The target was a bacterial anti-sigma factor antagonist.

Target sequence: MAFNIESEIINNAAKLTLIGELDGGTAPLFKEKIEEVAQAEISKLVLMMDQLEYMSSAGLRILVFAKQKMGSGVEIFLVGTQEMVNDTIEQTGLHHSFHLVESYDFHS

Starting nanobody binder, numbered sequentially like the target: QVQLQESGGGLVQPGGSLRLSCAASGSIAHFALLGWYRQDPGKGRELVALIFSDGGTYYAGSVKGRFTISRDNAKNTVYLEMSSLKPEDTAVYYCNAVRADSGGRFESFWGQGTQVTVSS

Folding the sequences together gives this model.
């Protein structure tokens, strides 16, 4: 499946929707989106990952980049991770650095 | 399949230094991600430092500027150089190595851990 990433600012949250496969060829697109939303004054970064089917080490590197770029004042949510992607995040121990949740309510 | 063995832990006074080593039973050149984690009793593992295949690094905020991760592919070894150690750095330190398998899934390998105790 071709990779696609869409972004939207909702109040103080940046919503990024990741679709398809995140690998070395597509990771730069993800990085560019992180850099774009980091210019806004946000308190939450919400990654919609229920349509992300695969994530390589290049994708993991961009997740870590996002944590560094956003700083301690921005909470990062990984929403709806599929089993394969979730296992990758948990095996590396990165699940302790992010909020892994099944859903996110932008209206609360 | 790949075995990791940490060494270099021990008792050290505050402000002291230690160098942890993680020897792999095979080549680490093709691993996508190598890292160090630490764990207090009764708590989950905390990420300390990562080094990627392209040489990029990440450090937890609590250790940035004090710890350095490095790798020696010829010796199949990952290092964590720790300086200006504090009592809160006391933990069991684990080495972690991650690579992609032929099916596109990640394989993760963990060492047995080495104790670091910072105490006067």
């Amino acid at each position: 499946m071709a990779f696609n990433i869409e972004s939207e600012i909702i109040n103080n949250a940046a919503k990024l929707t990741l679709i398809g496969e995140l690998d070395g060829g597509t990771a730069p697109l993800f990085k560019e989106k992180i850099e774009e939303v980091a210019q806004a004054e946000i308190s939450k970064l919400v990654l919609m990952m229920d349509q992300l089917e695969y994530m390589s080490s290049a994708g993991l590197r961009i997740l870590v980049f996002a944590k560094q770029k956003m700083g301690s004042g921005v909470e990062i949510f990984l929403v709806g991770t599929q089993e394969m992607v979730n296992d990758t995040i948990e095996q590396t121990g990165l699940h302790h650095s992010f909020h892994l949740v099944e859903s996110y309510d932008f209206h609360s | 399949q790949v075995q990791l063995q940490e060494s270099g832990g021990g008792l050290v006074q505050p402000g002291g230094s230690l160098r942890l080593s993680c020897a792999a039973s095979g080549s680490i050149a093709h691993f996508a991600l190598l890292g160090w984690y630490r764990q207090d009793p009764g708590k989950g593992r905390e990420l300390v430092a990562l080094i990627f295949s392209d040489g990029g690094t990440y450090y937890a905020g609590s250790v940035k500027g004090r710890f350095t991760i490095s790798r020696d592919n010829a010796k199949n070894t990952v290092y964590l150089e720790m300086s200006s150690l504090k009592p809160e750095d006391t933990a069991v330190y684990y080495c972690n190595a991650v690579r992609a398998d032929s099916g596109g899934r990640f394989e993760s390998f963990w060492g047995q851990g080495t104790q670091v105790t910072v105490s006067s």

All structures were computed, and every effect on binding was a judgement of a modelled interface, not a measurement.

## Round 1: D54Y/Y58L/N96D

In the binder's CDR2, D54 formed a salt bridge with target R61 and Y58 rested on target V64 and Q68; N96 in CDR3 grazed target Q91 and T92. For the D54Y/Y58L/N96D variant, predicted affinity declined sharply. No reliable pose emerged, so losing the salt bridge and an aromatic ring was only a possible explanation.

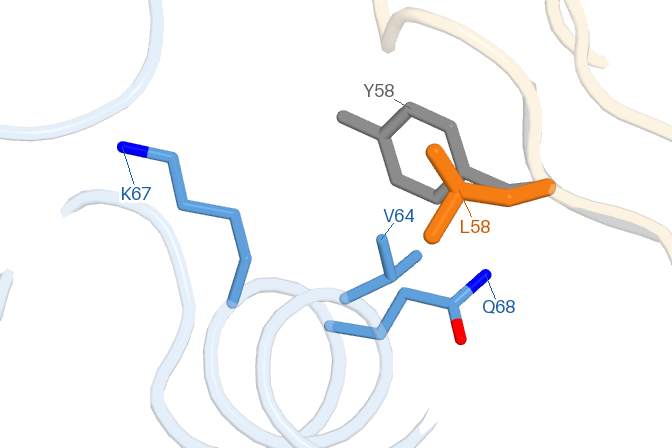
Y58L overlaid on the earlier pose near target V64, K67 and Q68, with the old side chain gray, the new orange and target residues blue. In every panel, a dashed line is a polar contact in that particular model; the text goes by what most predictions agree on, which may be fewer bonds.

## Round 2: L33I/F52Y/R105Y

Binder L33, in CDR1, contacted target T92, F52 lay against target R61 and V64, and R105 paired with target D87. In the screen, L33I/F52Y/R105Y was predicted to leave binding about unchanged. The new residues met target L60, R61 and M84, respectively, perhaps offsetting the lost contacts. The starting design remained the current lead.

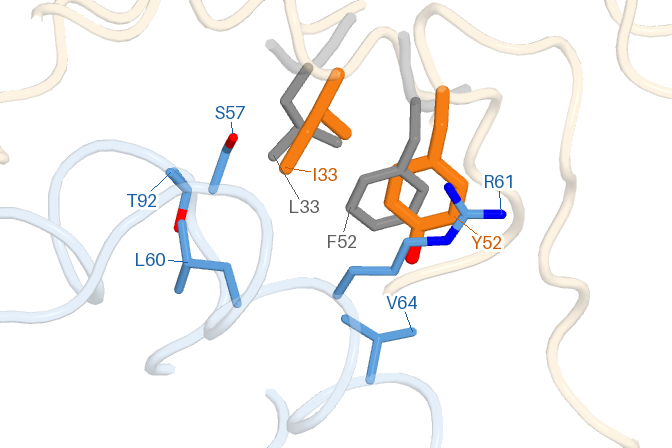
F52Y and L33I beside target L60, R61, V64 and T92.

## Round 3: F52V/Y58R

Binder F52 and Y58 both covered V64 on a target helix. When F52V/Y58R was introduced into the current lead, modelled binding was greatly weakened. The complex could not be placed confidently, although a small valine and a charged arginine would plausibly cover this nonpolar patch poorly.

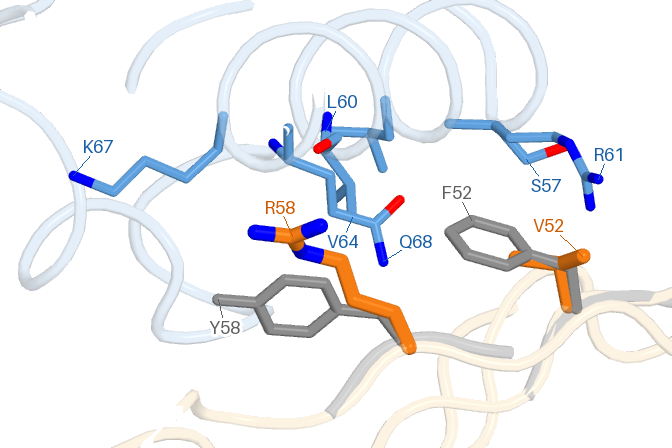
Y58R and F52V overlaid on the earlier pose near target R61, V64 and Q68.

## Round 4: T57S/Y59R

Binder T57 and Y59, in CDR2, only brushed target Q68. The computed verdict on T57S/Y59R was neutral, and the pair was not kept. The serine hydrogen-bonded to target Q68 through its backbone and the arginine found no lasting partner, suggesting that both side chains were peripheral.

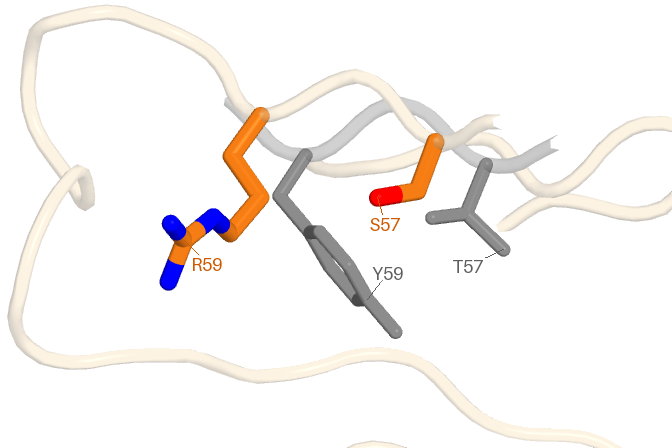
T57S and Y59R, with no target residue close enough to draw.

## Round 5: Y58F/G104K

Binder Y58 lay on target V64 and Q68, while G104 in CDR3 scarcely reached target Y54 and M84. The expectation from modelling was that Y58F/G104K strengthened binding greatly, and it became the current lead.

Lacking the hydroxyl, binder F58 contacted target V64, L94 and S97, and binder L47 and L50 joined it on target L94. Binder K104 formed a salt bridge with target E21 and lay along target Y54. The hydrophobic cluster and new charge pair apparently outweighed lost contacts with target D87, Q91 and T92, though neither substitution was tested alone.

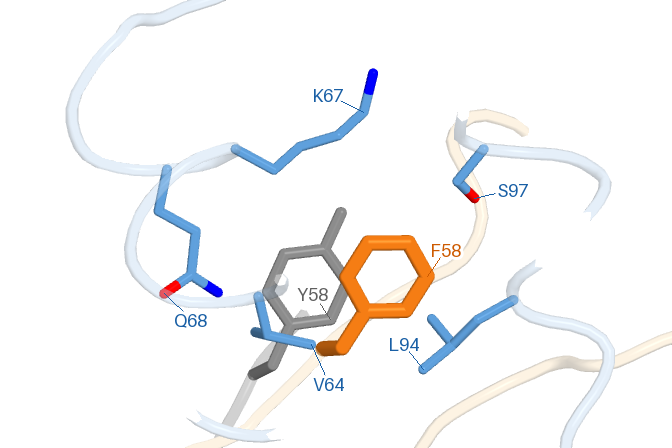
Y58F among target V64, Q68, L94 and S97.

## Round 6: L33M/F52M

Binder L33 touched target T92, and F52 now spanned target L60, R61 and V64. For this binder, L33M/F52M was predicted to hinder binding severely. Binder M33 reached target L60, but M52 lost it, and the cluster on target L94 came apart. Flexible methionines may have braced the interface less well.

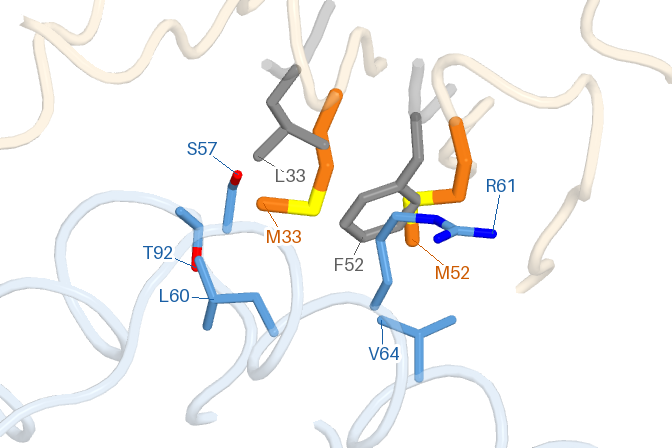
F52M and L33M near target L60, R61, V64 and T92.

## Round 7: L33R/L50I/F58G

Binder L33 contacted target T92, while L50 and F58 shared target L94. For the L33R/L50I/F58G variant, computed affinity fell steeply. No dependable pose was found; deleting the ring and placing a charge in a largely nonpolar region were both plausible causes.

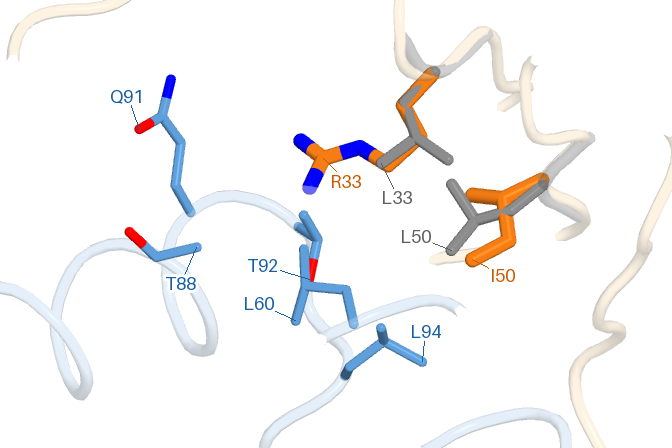
L33R and L50I overlaid on the earlier pose near target L60, T92 and L94.

## Round 8: L33I/F106L

Binder L33 sat against target T92, and F106 in CDR3 against target S56, S57, L60 and T88. The screen predicted that L33I/F106L strengthened binding, making it the current lead.

Binder I33 met target S57, while L106 lay on target T88 and Q91 and hydrogen-bonded to the latter through its backbone. Binder G103 gained a backbone hydrogen bond to target Y54. The smaller leucine may have let CDR3 settle closer, but its contribution was not isolated.

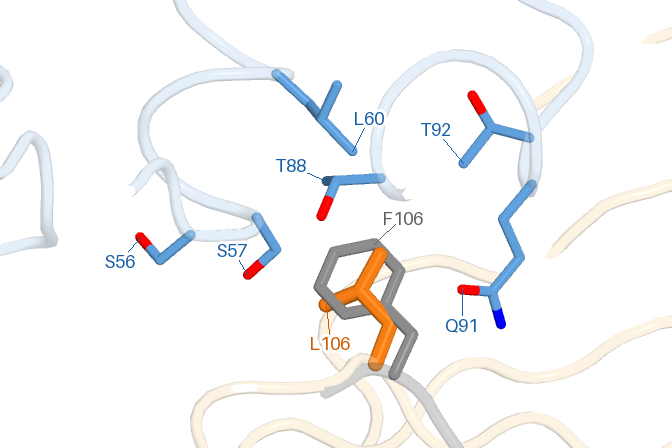
F106L among target S56, S57, L60, T88 and Q91.

## Round 9: L50M/L106H/S108Y

Binder L50 touched target L94, L106 engaged target T88 and Q91, and S108 skimmed target Q91. When L50M/L106H/S108Y was introduced, predicted binding was essentially unchanged, so the current lead stood. The methionine retained target L94, the histidine hydrogen-bonded to the backbone of target S57, and the tyrosine took over target Q91, apparently an even exchange.

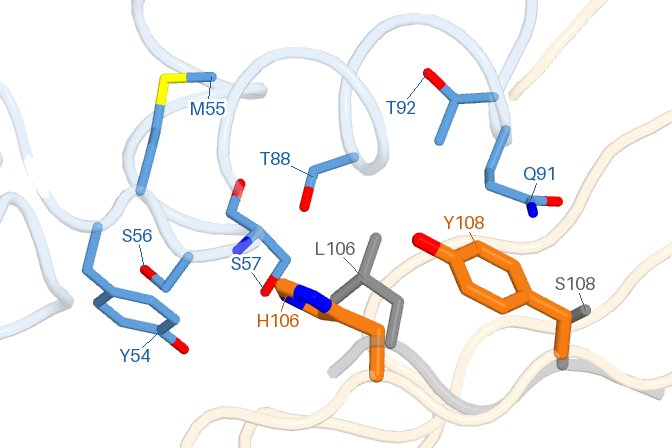
L106H and S108Y near target S56, S57, T88 and Q91.

## Round 10: A32F/G103R

Binder A32, in CDR1, was marginally in contact with target S57, and the G103 backbone bonded to target Y54. The modelled verdict on A32F/G103R was a loss. The phenylalanine reached target S57 and R61, but binder I33 lost target S57. The arginine paired with target E21, while binder K104 no longer did. The new residues seemed to displace existing contacts more than add to them.

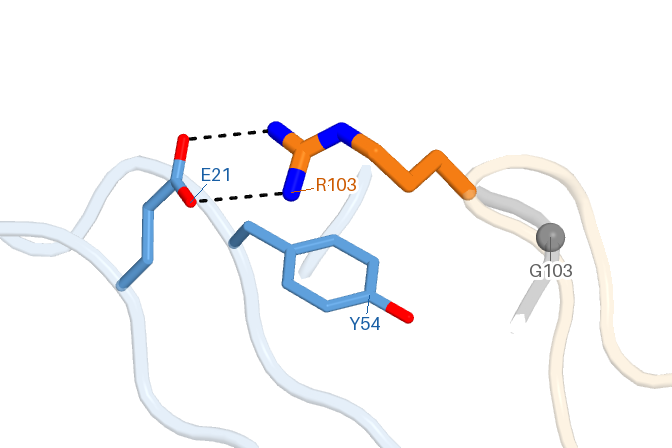
G103R beside target E21 and Y54.

## Round 11: G56D/L106H

Binder G56, in CDR2, lay just within reach of target R61, and L106 held target T88 and Q91. Modelling suggested that G56D/L106H weakened binding considerably. The aspartate formed a salt bridge with target R61, but the pose shifted and binder L47 and L50 left target L94. The histidine made the same contacts as in round 9, which cast suspicion on the aspartate without isolating it.

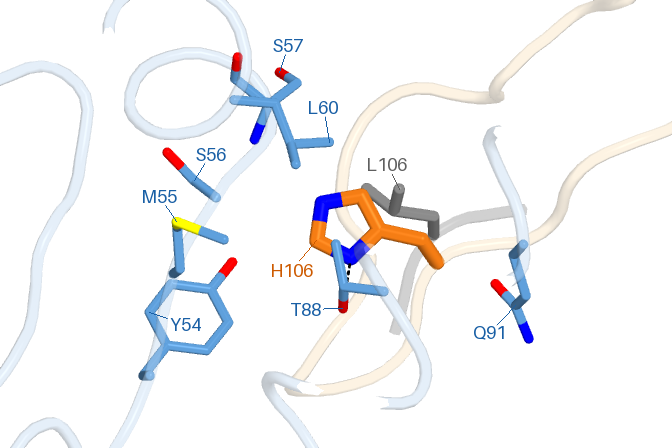
L106H near target S56, S57, T88 and Q91.

## Round 12: A32Y/I33S

Binder A32 grazed target S57, on which I33 rested. For this binder, A32Y/I33S was expected to hinder binding strongly. The tyrosine took up target S57, the serine made no persistent contact, and binder F52 lost target L60. A neighbouring ring apparently could not replace the isoleucine's nonpolar bulk.

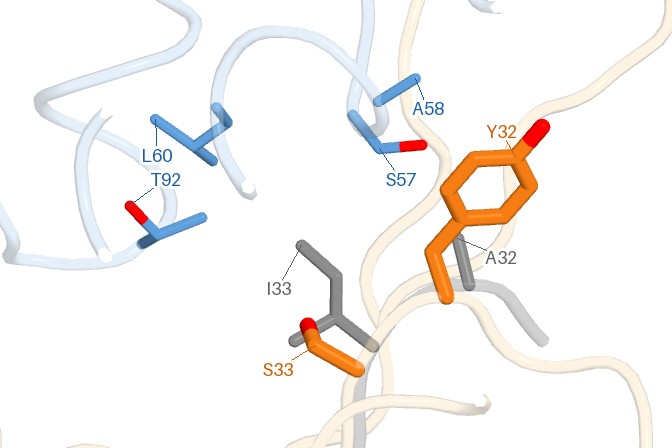
A32Y and I33S near target S57, L60 and T92.

## Round 13: G56S/K104Y

Binder G56 brushed target R61, while K104 paired with target E21 and touched target Y54 and M84. For the G56S/K104Y variant, predicted affinity dropped markedly. The serine added nothing, and the tyrosine kept only target Y54. Losing the salt bridge was a likely cause, although replacing the flexible glycine may have contributed.

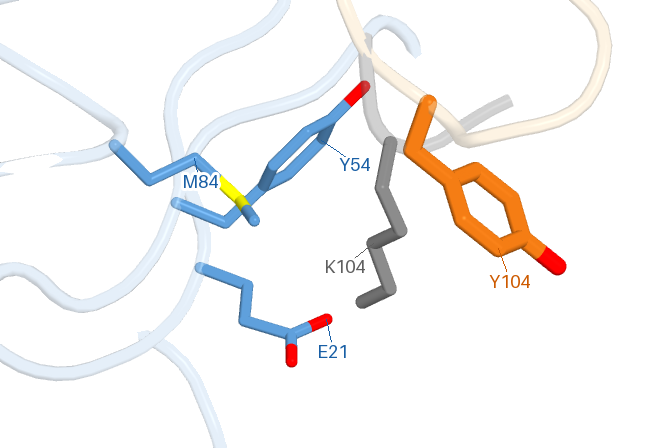
K104Y beside target E21, Y54 and M84.

## Round 14: I33V/T57Q

Binder I33 contacted target S57, and the T57 backbone bonded to target Q68. In the screen, I33V/T57Q was predicted to weaken binding. The glutamine preserved that bond, but the valine lost steady contact and binder G103 released target Y54. Valine was probably too short.

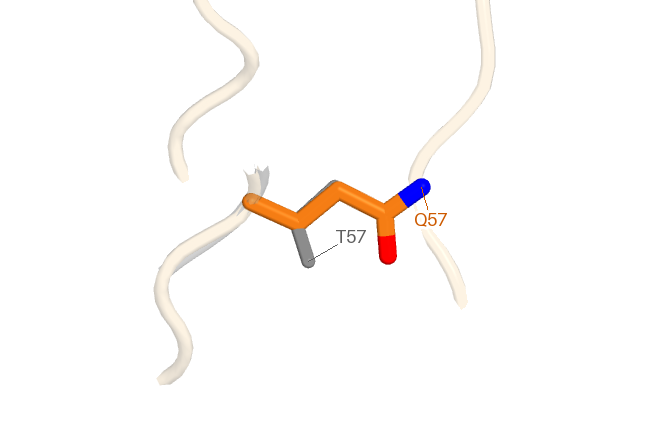
T57Q, with no target residue near enough to show.

## Round 15: I33T/S108N

Binder I33 leaned on target S57, and S108 hardly touched target Q91. When I33T/S108N entered the current lead, computed binding was much weakened. The asparagine stayed marginal and the threonine had no stable partner, again suggesting that binder position 33 needed a larger nonpolar side chain.

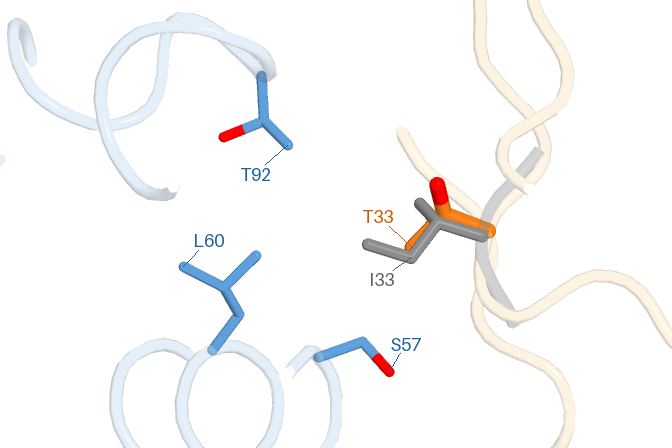
I33T near target S57, L60 and T92.

## Round 16: L50I/F58L

Binder L50 contacted target L94, and F58 bridged target V64, L94 and S97. The predicted verdict on L50I/F58L was a loss. The isoleucine still reached target L94, but the leucine kept only target V64, and binder L47 left the cluster. Hydrophobicity without the ring's reach seemed insufficient.

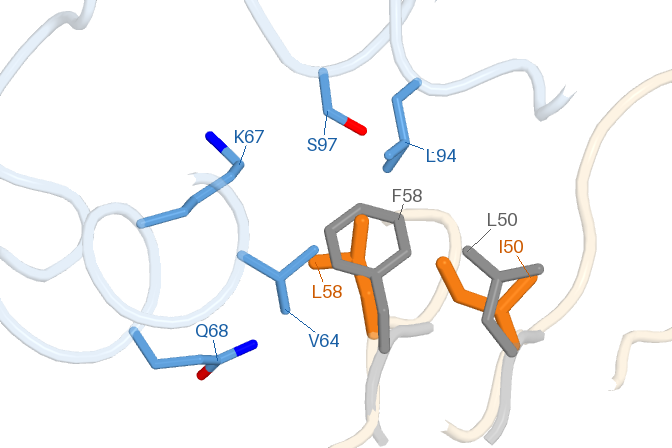
F58L and L50I near target V64, L94 and S97.

## Round 17: D54Y/G103R/L106F

Binder D54 paired with target R61, while the G103 and L106 backbones bonded to target Y54 and Q91, respectively. The computed expectation was that D54Y/G103R/L106F weakened binding greatly. The tyrosine bonded to the backbone of target S57, the phenylalanine returned to target S56, S57 and T88, and the arginine found no steady partner. These contacts apparently could not replace the lost salt bridge and backbone bonds.

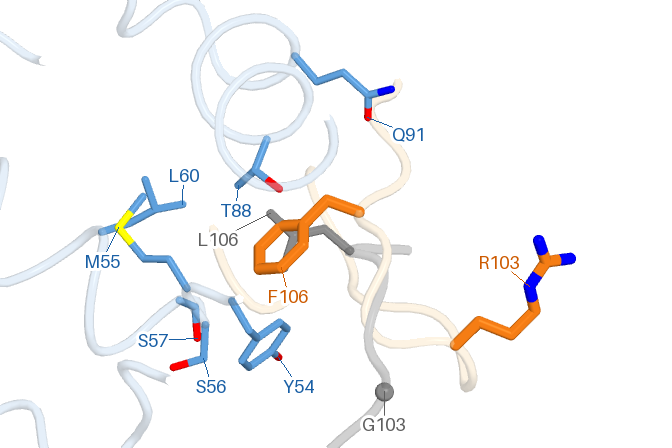
L106F and G103R near target Y54, S56, S57 and T88.

## Round 18: T57I/V98K/A100D

Binder T57 bonded to target Q68 through its backbone, while V98 and A100 in CDR3 had no consistent contacts. For this binder, T57I/V98K/A100D was predicted to help binding greatly, and it became the current lead.

Binder I57 retained the backbone bond. Binder K98 lay on target T92 and hydrogen-bonded to the backbone of target Q91, while D100 met target S56 and bonded to both the backbone and side chain of target S57. Giving idle positions polar partners probably outweighed losing the bond from binder G103, although the substitutions were not separated.

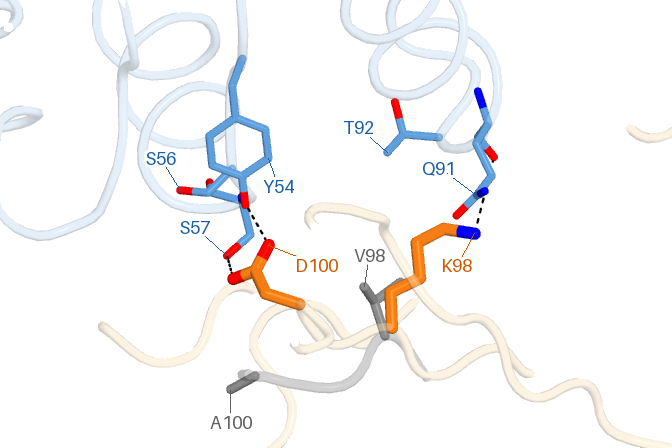
A100D and V98K near target S56, S57, Q91 and T92, with the old binder overlaid on the new pose.

## Round 19: G56Y/D100N/R105L

Binder G56 skimmed target R61, D100 gripped target S56 and S57, and R105 had no regular partner. For the G56Y/D100N/R105L variant, modelled affinity declined. The tyrosine spread over target R61, V64, F65 and Q68, and the leucine met target M84, but the asparagine lost the backbone bond to target S57. That bond may have mattered more than the added surface, though losing the glycine was another possibility.

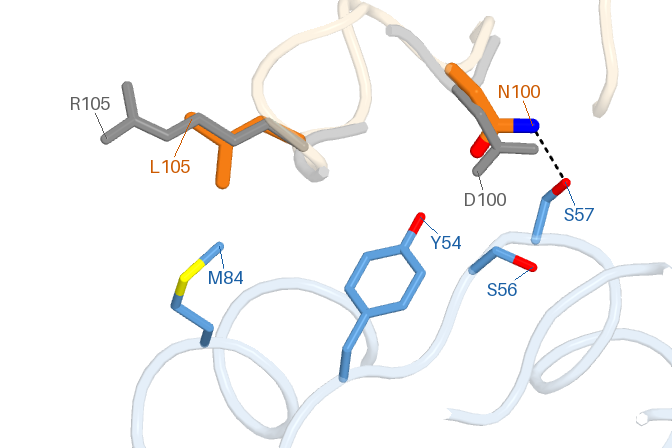
D100N and R105L near target S56, S57 and M84.

## The final design and the target's preferences

The round 18 design was the best overall, with a confidently modelled interface and far stronger predicted binding than the start. It carried L33I/T57I/Y58F/V98K/A100D/G104K/F106L.

Final sequence: QVQLQESGGGLVQPGGSLRLSCAASGSIAHFAILGWYRQDPGKGRELVALIFSDGGIFYAGSVKGRFTISRDNAKNTVYLEMSSLKPEDTAVYYCNAKRDDSGKRLESFWGQGTQVTVSS

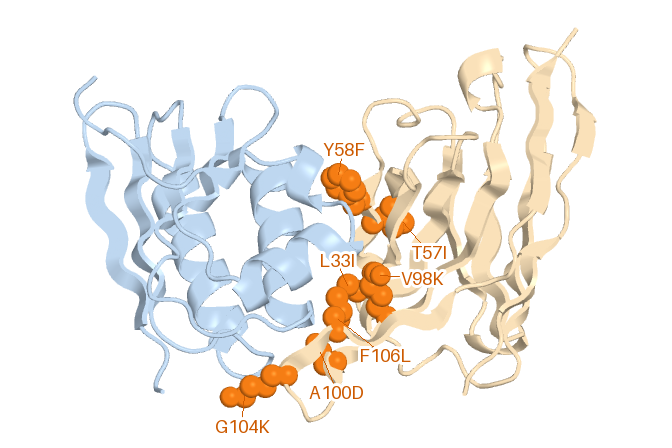
The final complex, with the target pale blue, the binder pale orange and side chains differing from the start as orange spheres.

The predictions favored a hydrophobic core: binder F52 over target L60, R61 and V64, and binder F58 with L47 and L50 around target L94. They also favored isoleucine at binder position 33 and leucine at 106. Polar anchors surrounded this core, with binder D54 and K104 pairing with target R61 and E21, binder D100 bonding to target S57, and binder K98 and framework Y37 bonding to the target backbone at Q91 and T92. Binder position 57 bonded through its backbone and accepted varied side chains.

Because substitutions came in groups, the cautions were inferences. The predictions disfavored variants with smaller or polar residues at binder position 33, no ring at 52 or 58, no charge at 54, tyrosine at 104, bulk at 32, or a replacement for G56 or G103. New contacts tended to bring no predicted gain when they displaced established ones.